The target was a putative head decoration protein. Its binding site combined a loop rich in alanine and acidic residues, a second short loop, and a largely nonpolar stretch of helix. The binder was a nanobody, numbered here sequentially along its chain. Every structure, and every gain or loss described, was a computational estimate rather than a measurement.

Target sequence: MVQAIYEPDDLAGNSNWDGVKPQQLWAGEYPKHTSSGKAGGASSVVYAKYEVVAYDKATDTYIKYDPAAAEGEAAGVPVGFTCQPTVGGGSIQVYDSGAPNHEALVWPASIDTFAERKAAFAYAGSNIFVARLLG

Starting nanobody: EVQLVESGGGLVQAGGSLRLSCAASGSISDLLLMGWYRQAPGKQRVVVASIFPNGKTKYSNSVKGRFTISRDNAKNTVYLQMNSLKPEDTAVYYCWLKTWRLRDYWGQGTQVTVSS

Folding the sequences together gives this model.
Amino acid sequence: MVQAIYEPDDLAGNSNWDGVKPQQLWAGEYPKHTSSGKAGGASSVVYAKYEVVAYDKATDTYIKYDPAAAEGEAAGVPVGFTCQPTVGGGSIQVYDSGAPNHEALVWPASIDTFAERKAAFAYAGSNIFVARLLG
Amino acid sequence: EVQLVESGGGLVQAGGSLRLSCAASGSISDLLLMGWYRQAPGKQRVVVASIFPNGKTKYSNSVKGRFTISRDNAKNTVYLQMNSLKPEDTAVYYCWLKTWRLRDYWGQGTQVTVSS
């Protein structure tokens, strides 16, 4: 193995069960893609690392995923998850393609089963295909 | 193909209580949440409370501590217990059901009138 060569990464080494290990982000090999943009809301709005987000075309910003958003509102359609933490008004990078471990992502507390999390991205028409880690 | 039937509305004095019920029927295989909206005269329809399959709830700030949403999963019925009612709670209350297809379903509404 390579220990963190240049900088530590939450996923450095990707050993997923040598006793006490962080959650592994990727559970599959589907092609990964990131997009850059602006985070919506005031600077008091905090986006965590790996947090599921939606995208609001009207403001050209990434916003909180809200599963209770009204029909047709952008907040109800998850498009991906954050690469790093940020706050409203800040720069943001979002993974919008890949096969992440659903347990490594930050979800609204109301959406806490694999079936629901899979449904959220599947019905959004996303290129995010959440999965479980094998083993 | 989902139908929502509300009951329990009416006239009540300020400080009083009412309990709304909403029974959902039809095919509900992809339920995301159930809840309540209300529409006061001349205002937009706004969320009151919602409840998710795992029991998590959300309330608007104007009703926190006074209203309680609950659900009977076996009967596909949601309840809204409304305590300490105020004249500003006067509105038509709509049962609301949302599915993972991001489709909203609405009941016909039930009038709640709180007199001072």
């Amino acid at each position: 193995m390579v220990q963190a060569i240049y900088e530590p990464d939450d996923l450095a080494g990707n050993s997923n069960w040598d006793g006490v290990k962080p959650q592994q982000l990727w559970a599959g090999e589907y092609p990964k893609h990131t997009s850059s943009g602006k985070a919506g809301g005031a600077s008091s709005v905090v986006y965590a690392k790996y947090e599921v987000v939606a995208y609001d075309k009207a403001t050209d910003t990434y916003i909180k995923y809200d599963p209770a958003a009204a029909e047709g509102e952008a907040a109800g359609v998850p498009v991906g998850f954050t690469c790093q933490p940020t706050v409203g008004g800040g720069s943001i990078q979002v993974y919008d393609s890949g096969a992440p471990n659903h347990e490594a992502l930050v979800w609204p507390a109301s959406i806490d089963t694999f079936a629901e999390r899979k449904a959220a991205f599947a019905y959004a028409g996303s290129n995010i295909f959440v999965a479980r880690l094998l083993g | 193909e989902v139908q929502l039937v509300e009951s329990g509305g009416g006239l009540v004095q300020a400080g009083g209580s009412l309990r709304l019920s909403c029974a959902a029927s039809g095919s509900i295989s992809d339920l995301l949440l159930m809840g309540w909206y209300r529409q006061a005269p001349g205002k937009q329809r706004v969320v009151v409370a919602s409840i998710f399959p795992n029991g998590k709830t959300k309330y608007s700030n104007s009703v926190k501590g006074r209203f309680t949403i609950s659900r009977d999963n076996a009967k596909n019925t949601v309840y809204l217990q409304m305590n300490s009612l105020k004249p500003e709670d006067t509105a038509v209350y709509y049962c609301w059901l949302k599915t993972w297809r991001l489709r909203d379903y609405w009941g016909q509404g039930t009038q709640v009138t709180v007199s001072s």

At the outset, the nanobody's L32, L33 and W96 lay against target P67 and A68 in the first loop, where binder K58 formed a salt bridge with D66 and binder K98 hydrogen-bonded to the A69 backbone. CDR2 covered the second loop, target A109 to D112, while CDR3 reached the helix from E116 to Y123. Each round made two swaps in the best design so far, the parent sequence.

Round one paired L32M in CDR1 with D104H in CDR3. L32 had rested on target P67, while D104 had hydrogen-bonded with target E71 despite their like charges. The variant ranked higher and became the parent sequence. M32 kept the proline contact, and H104 lay against E71 without the hydrogen bonds. Binder F52 also gained target A68, and binder K98 a hydrogen bond to the P67 backbone. Relief of charge repulsion may have helped, though neither swap was tested alone.

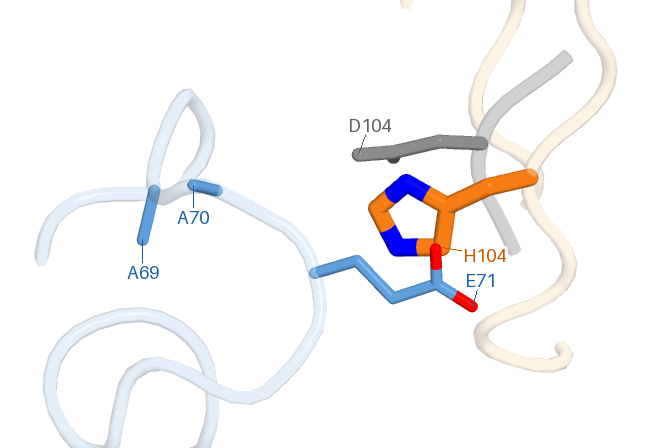
D104H beside target A69, A70 and E71, with the old side chain gray, the new one orange and target residues blue. In every panel, a dashed line is a polar contact in that particular model; the text counts only contacts that most of the models share.

Next came S50G in CDR2 and L102F in CDR3, where the serine had only grazed target A68 and the leucine target G76 and Y123. This design was predicted to bind far more weakly and was dropped. G50 made no lasting contact, while F102 settled against target V77, Y123 and A124. The added contacts did not explain the loss; perhaps glycine loosened the base of CDR2.

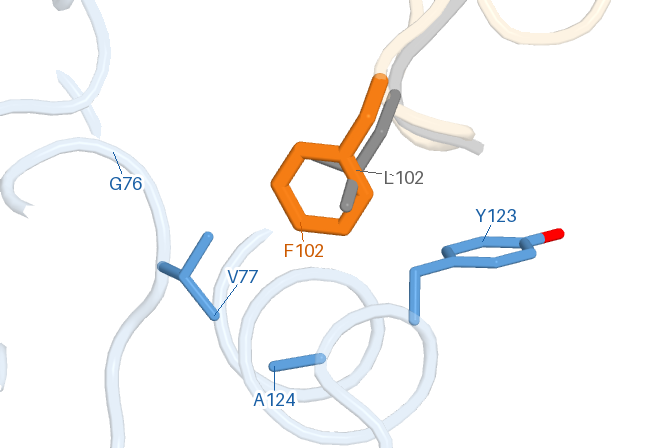
L102F among target G76, V77, Y123 and A124.

Round three made two CDR3 swaps, W100L and H104K. The tryptophan had spanned target I111, E116, A119, A120 and Y123, and the histidine had met E71. The pair ranked far lower, leaving the parent sequence in place. No reliable binding geometry emerged, but leucine may have covered that broad patch less well than a flat ring.

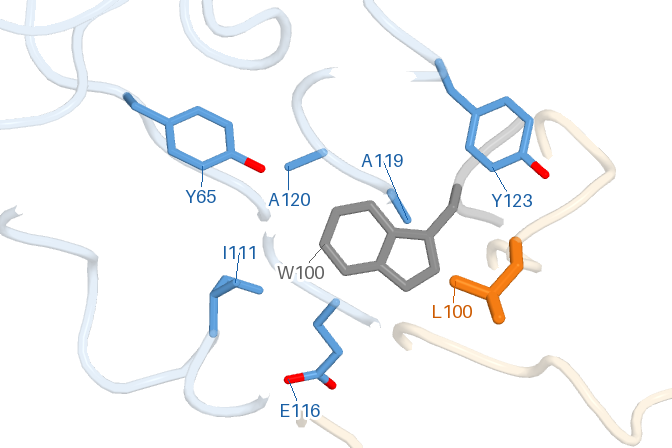
W100L laid onto the parent's pose, near target I111, E116, A119, A120 and Y123.

N54S and R101L followed. In CDR2, N54 had touched target S110 and hydrogen-bonded to D112 and the A109 backbone; in CDR3, R101 had both leaned on and hydrogen-bonded to target Y123. Predicted binding was much weaker, and neither swap was kept. S54 merely brushed target S110, D112 and E116, and L101 retained only the packing against Y123. Losing hydrogen bonds at both positions was the likely cost.

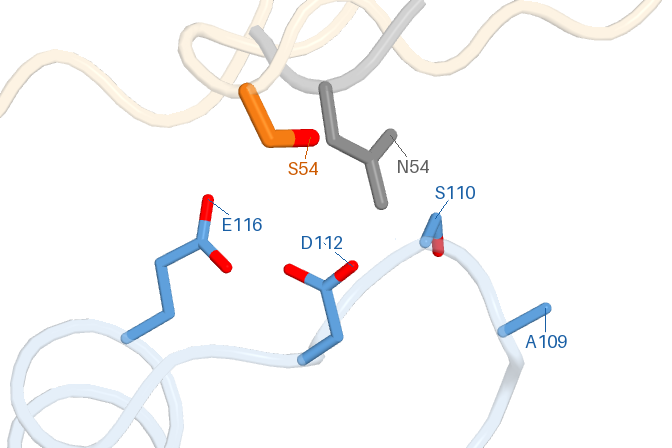
N54S with target A109, S110, D112 and E116.

In round five, L33F changed the CDR1 leucine on target A68, and H104S the histidine on target E71. The result ranked far below the parent sequence and was discarded. The nanobody could not be placed with confidence, so crowding by the phenylalanine and lost packing at the small serine remained guesses.

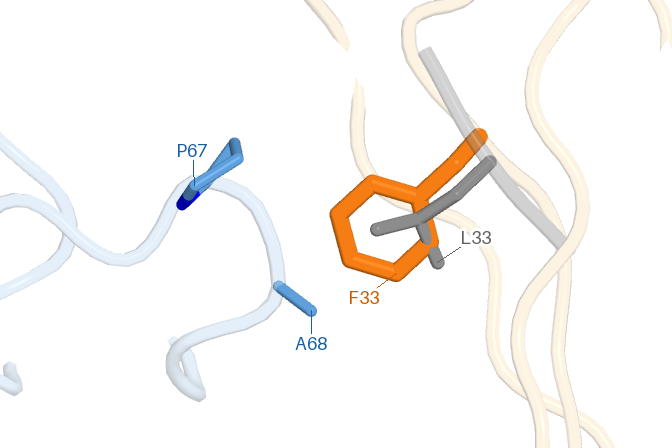
L33F beside target P67 and A68.

Round six combined F52Y and K56I in CDR2. F52 had bridged both target loops, touching P67, A68, S110 and I111, while K56 had lain along A109 and S110. The variant was expected to bind far more weakly and went no further. Its position on the target was uncertain. A tyrosine hydroxyl might have fitted poorly between the loops, or branched isoleucine might have disturbed CDR2.

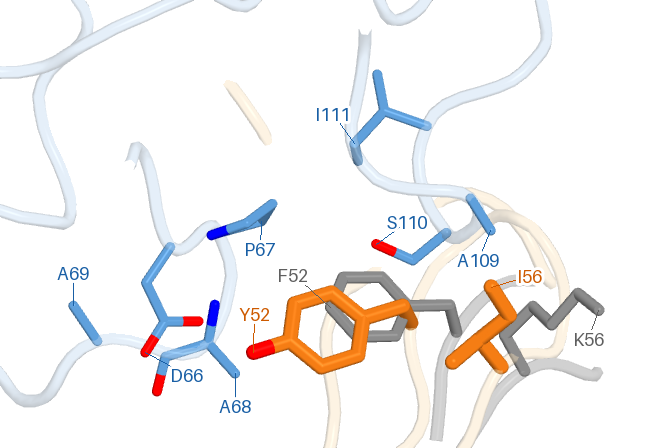
F52Y and K56I superimposed on the parent's pose, near target P67, A68, A109, S110 and I111.

F52E and R101M then replaced that same bridging ring and the arginine on target Y123. They ranked far lower, so the parent sequence stood. There was no dependable complex to inspect, although glutamate would have put a charge against mostly nonpolar groups, and methionine would have lacked arginine's hydrogen-bond donors.

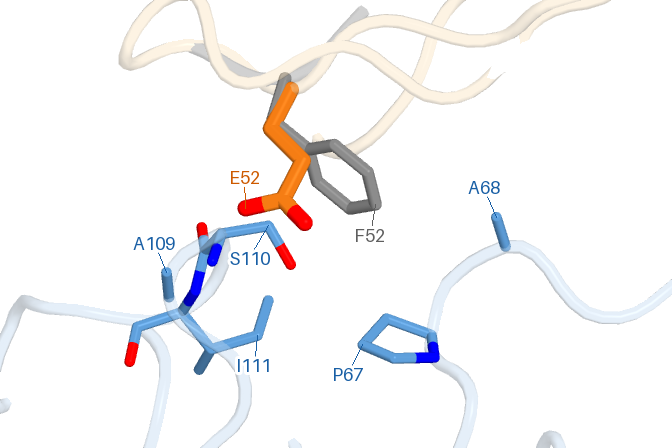
F52E laid onto the parent's pose, with target P67, A68, A109, S110 and I111.

Round eight took F52Y at the bridge between the loops together with P53M, at a CDR2 proline that had scarcely reached target E116. This pair also ranked far lower and was set aside. Y52 hydrogen-bonded to target S110 but lost P67, A68 and I111, and M53 found no steady partner. Binder K56 gained a salt bridge to target D112 and a hydrogen bond to the A109 backbone, and binder H104 reached A70. However, binder N54 lost its own bond to A109 and its packing on S110 and D112. The new polar contacts apparently could not compensate for the disrupted CDR2 fit.

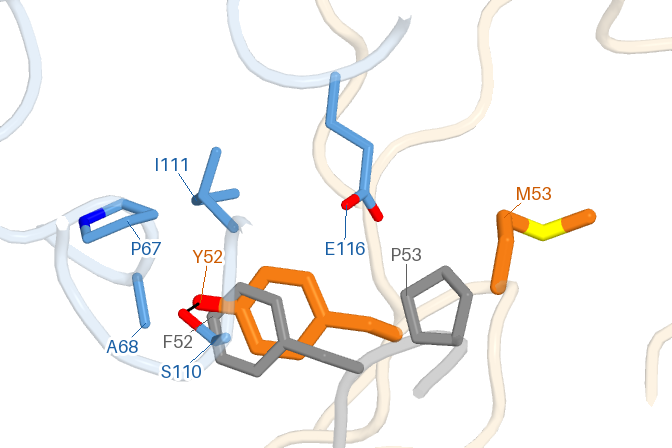
F52Y and P53M with target P67, A68, S110, I111 and E116.

In round nine, F52Y accompanied W100N, altering both the ring between the target loops and the ring on the helix. The design was predicted to bind much more weakly and was not retained. No trustworthy placement was found. Small, polar asparagine was probably a poor match for the helix patch, though the tyrosine may have contributed.

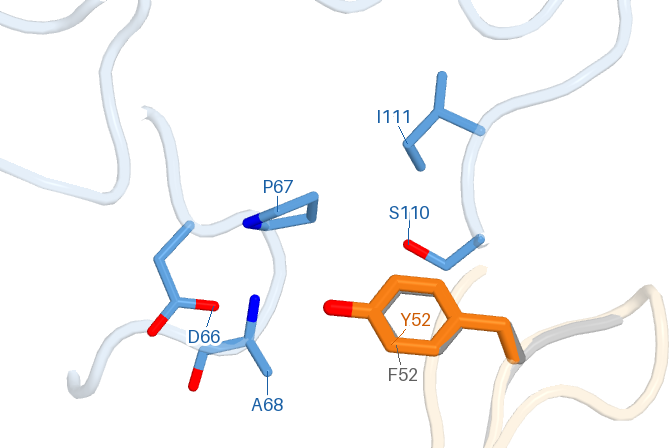
F52Y overlaid on the parent's pose, beside target D66, P67, A68, S110 and I111.

Round ten introduced K56S and W100F. The lysine had contacted target A109 and S110, and the tryptophan target I111 and the helix. This variant was predicted to bind more tightly, and both swaps joined M32 and H104 in the parent sequence. S56 touched only S110, while F100 kept target I111, E116, A119, A120 and Y123. A smaller ring seemed sufficient, and serine may have spared the cost of ordering a flexible lysine, but the contacts did not reveal which swap helped.

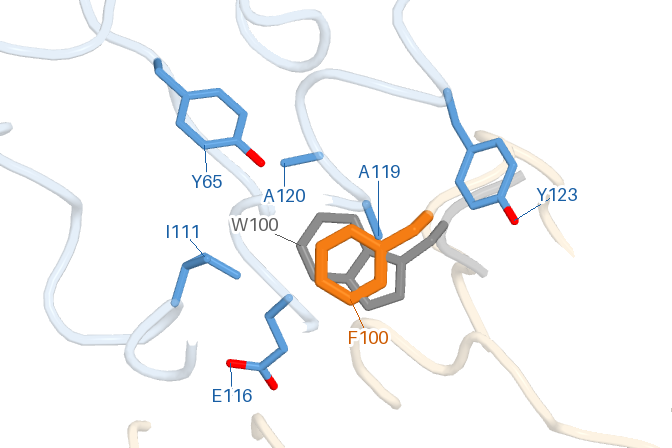
W100F against target Y65, I111, E116, A119, A120 and Y123.

On that background, L33S and F100Y changed the leucine on target A68 and the phenylalanine on the helix. The design ranked far lower and was dropped, with no convincing bound arrangement. Serine may have given up useful nonpolar packing, or the tyrosine hydroxyl may have been buried without a partner.

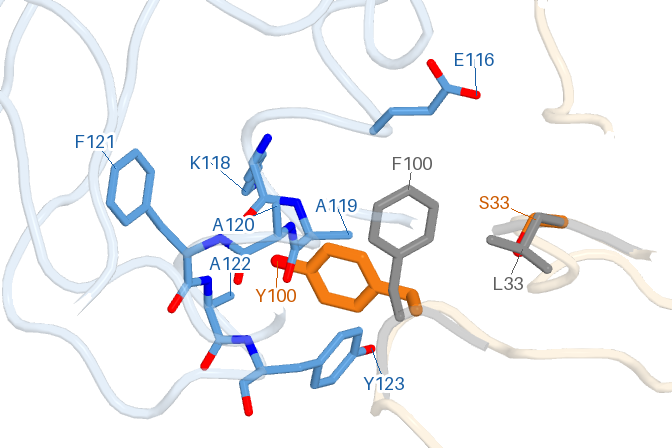
The F100Y and L33S variant laid onto the parent's pose, with target residues including E116, A119, A120 and Y123.

Round twelve applied F52V to the ring joining the target loops and F100W to the ring over the helix. Much weaker binding was predicted, and the parent sequence stayed. The new contacts could not be assigned reliably. Because tryptophan had served in earlier parents, suspicion fell mainly on valine, which was probably too short to reach both loops.

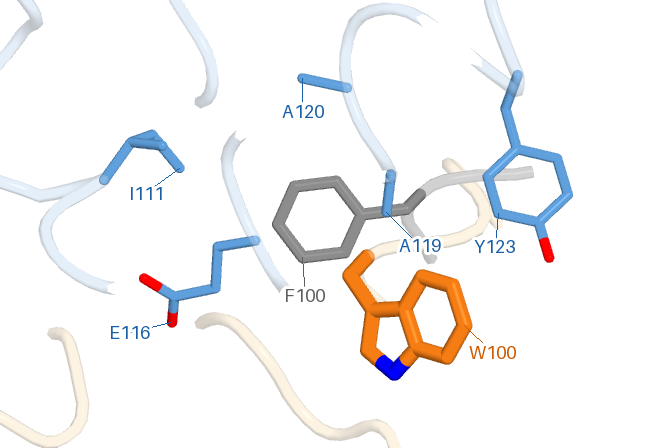
F100W near target I111, E116, A119, A120 and Y123.

F52D and H104E put acids in place of the phenylalanine on target P67, A68, S110 and I111 and the histidine on E71. Ranking far lower, the variant was discarded. It had no well-defined pose, but burying aspartate would plausibly have been costly, and glutamate could have restored the repulsion with target E71.

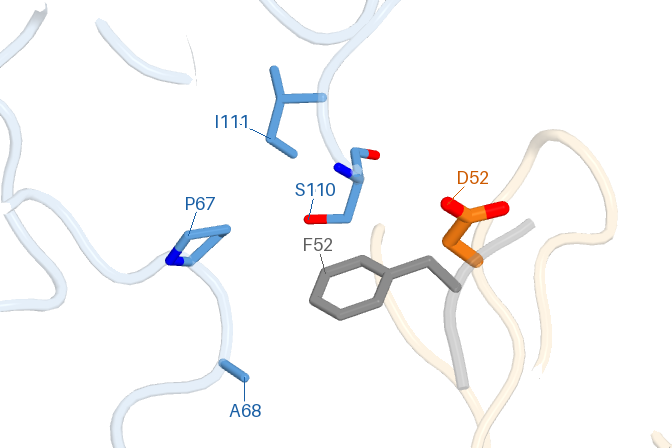
F52D beside target P67, A68, S110 and I111.

Round fourteen tried S50M, at the serine skimming target A68, with F100M, at the ring covering I111 and the helix. The pair was predicted to bind far more weakly and was not carried forward. The complex was too uncertain to read. Methionine might have crowded the base of CDR2, or proved too flexible a substitute for the ring.

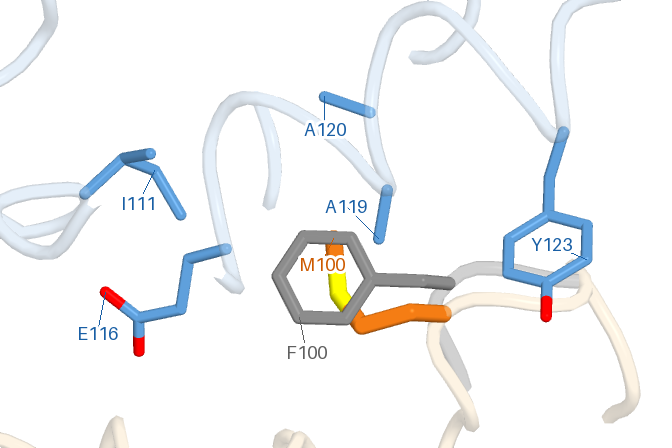
F100M with target I111, E116, A119, A120 and Y123.

K58T and F100I replaced the CDR2 lysine paired with target D66 and the phenylalanine spread across the helix. This design ranked far lower, and the parent sequence was kept. T58 lost the salt bridge and only grazed target A68, while I100 held just A119. Binder L102 gained packing on target Y123, but binder M32 came off P67. The missing charge pair and the reduced helix coverage probably both mattered.

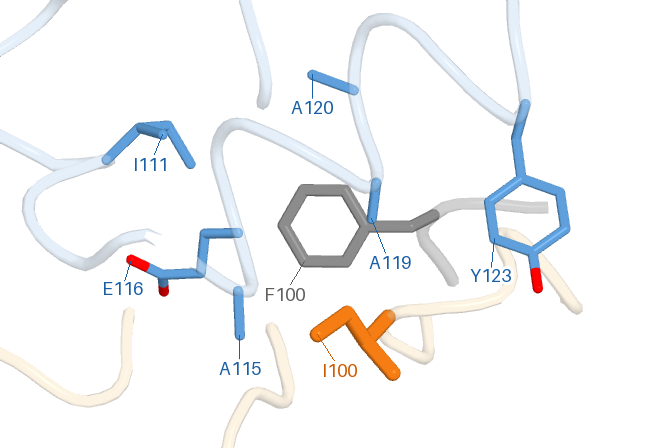
F100I among target I111, A115, E116, A119, A120 and Y123.

The best design overall came from round ten and carried L32M, K56S, W100F and D104H. It ranked far higher than the starting nanobody, and its interface was predicted with confidence.

Final nanobody: EVQLVESGGGLVQAGGSLRLSCAASGSISDLMLMGWYRQAPGKQRVVVASIFPNGSTKYSNSVKGRFTISRDNAKNTVYLQMNSLKPEDTAVYYCWLKTFRLRHYWGQGTQVTVSS

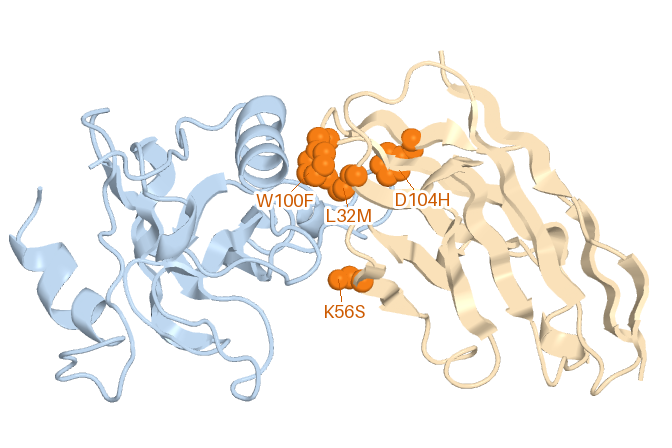
The whole final complex, with the target pale blue, the binder pale orange and side chains that differ from the start as orange spheres.

Taken together, the predictions favored a binder with two aromatic anchors: F52 between the target's loops, and phenylalanine or tryptophan at 100 over target I111 and the helix. Around these they favored keeping nonpolar M32, L33 and W96 on target P67 and A68, along with the polar links from binder N54 to target A109 and D112, K58 to D66, K98 to the first loop's backbone, and R101 to Y123. A small serine suited binder position 56, and histidine suited 104, beside target E71. They disfavored tyrosine, valine or acids at binder position 52, tyrosine or nonaromatic residues at 100, an acid at 104, and swaps that removed the polar links. Because every swap came with a partner, each of these preferences remained an inference from pairs.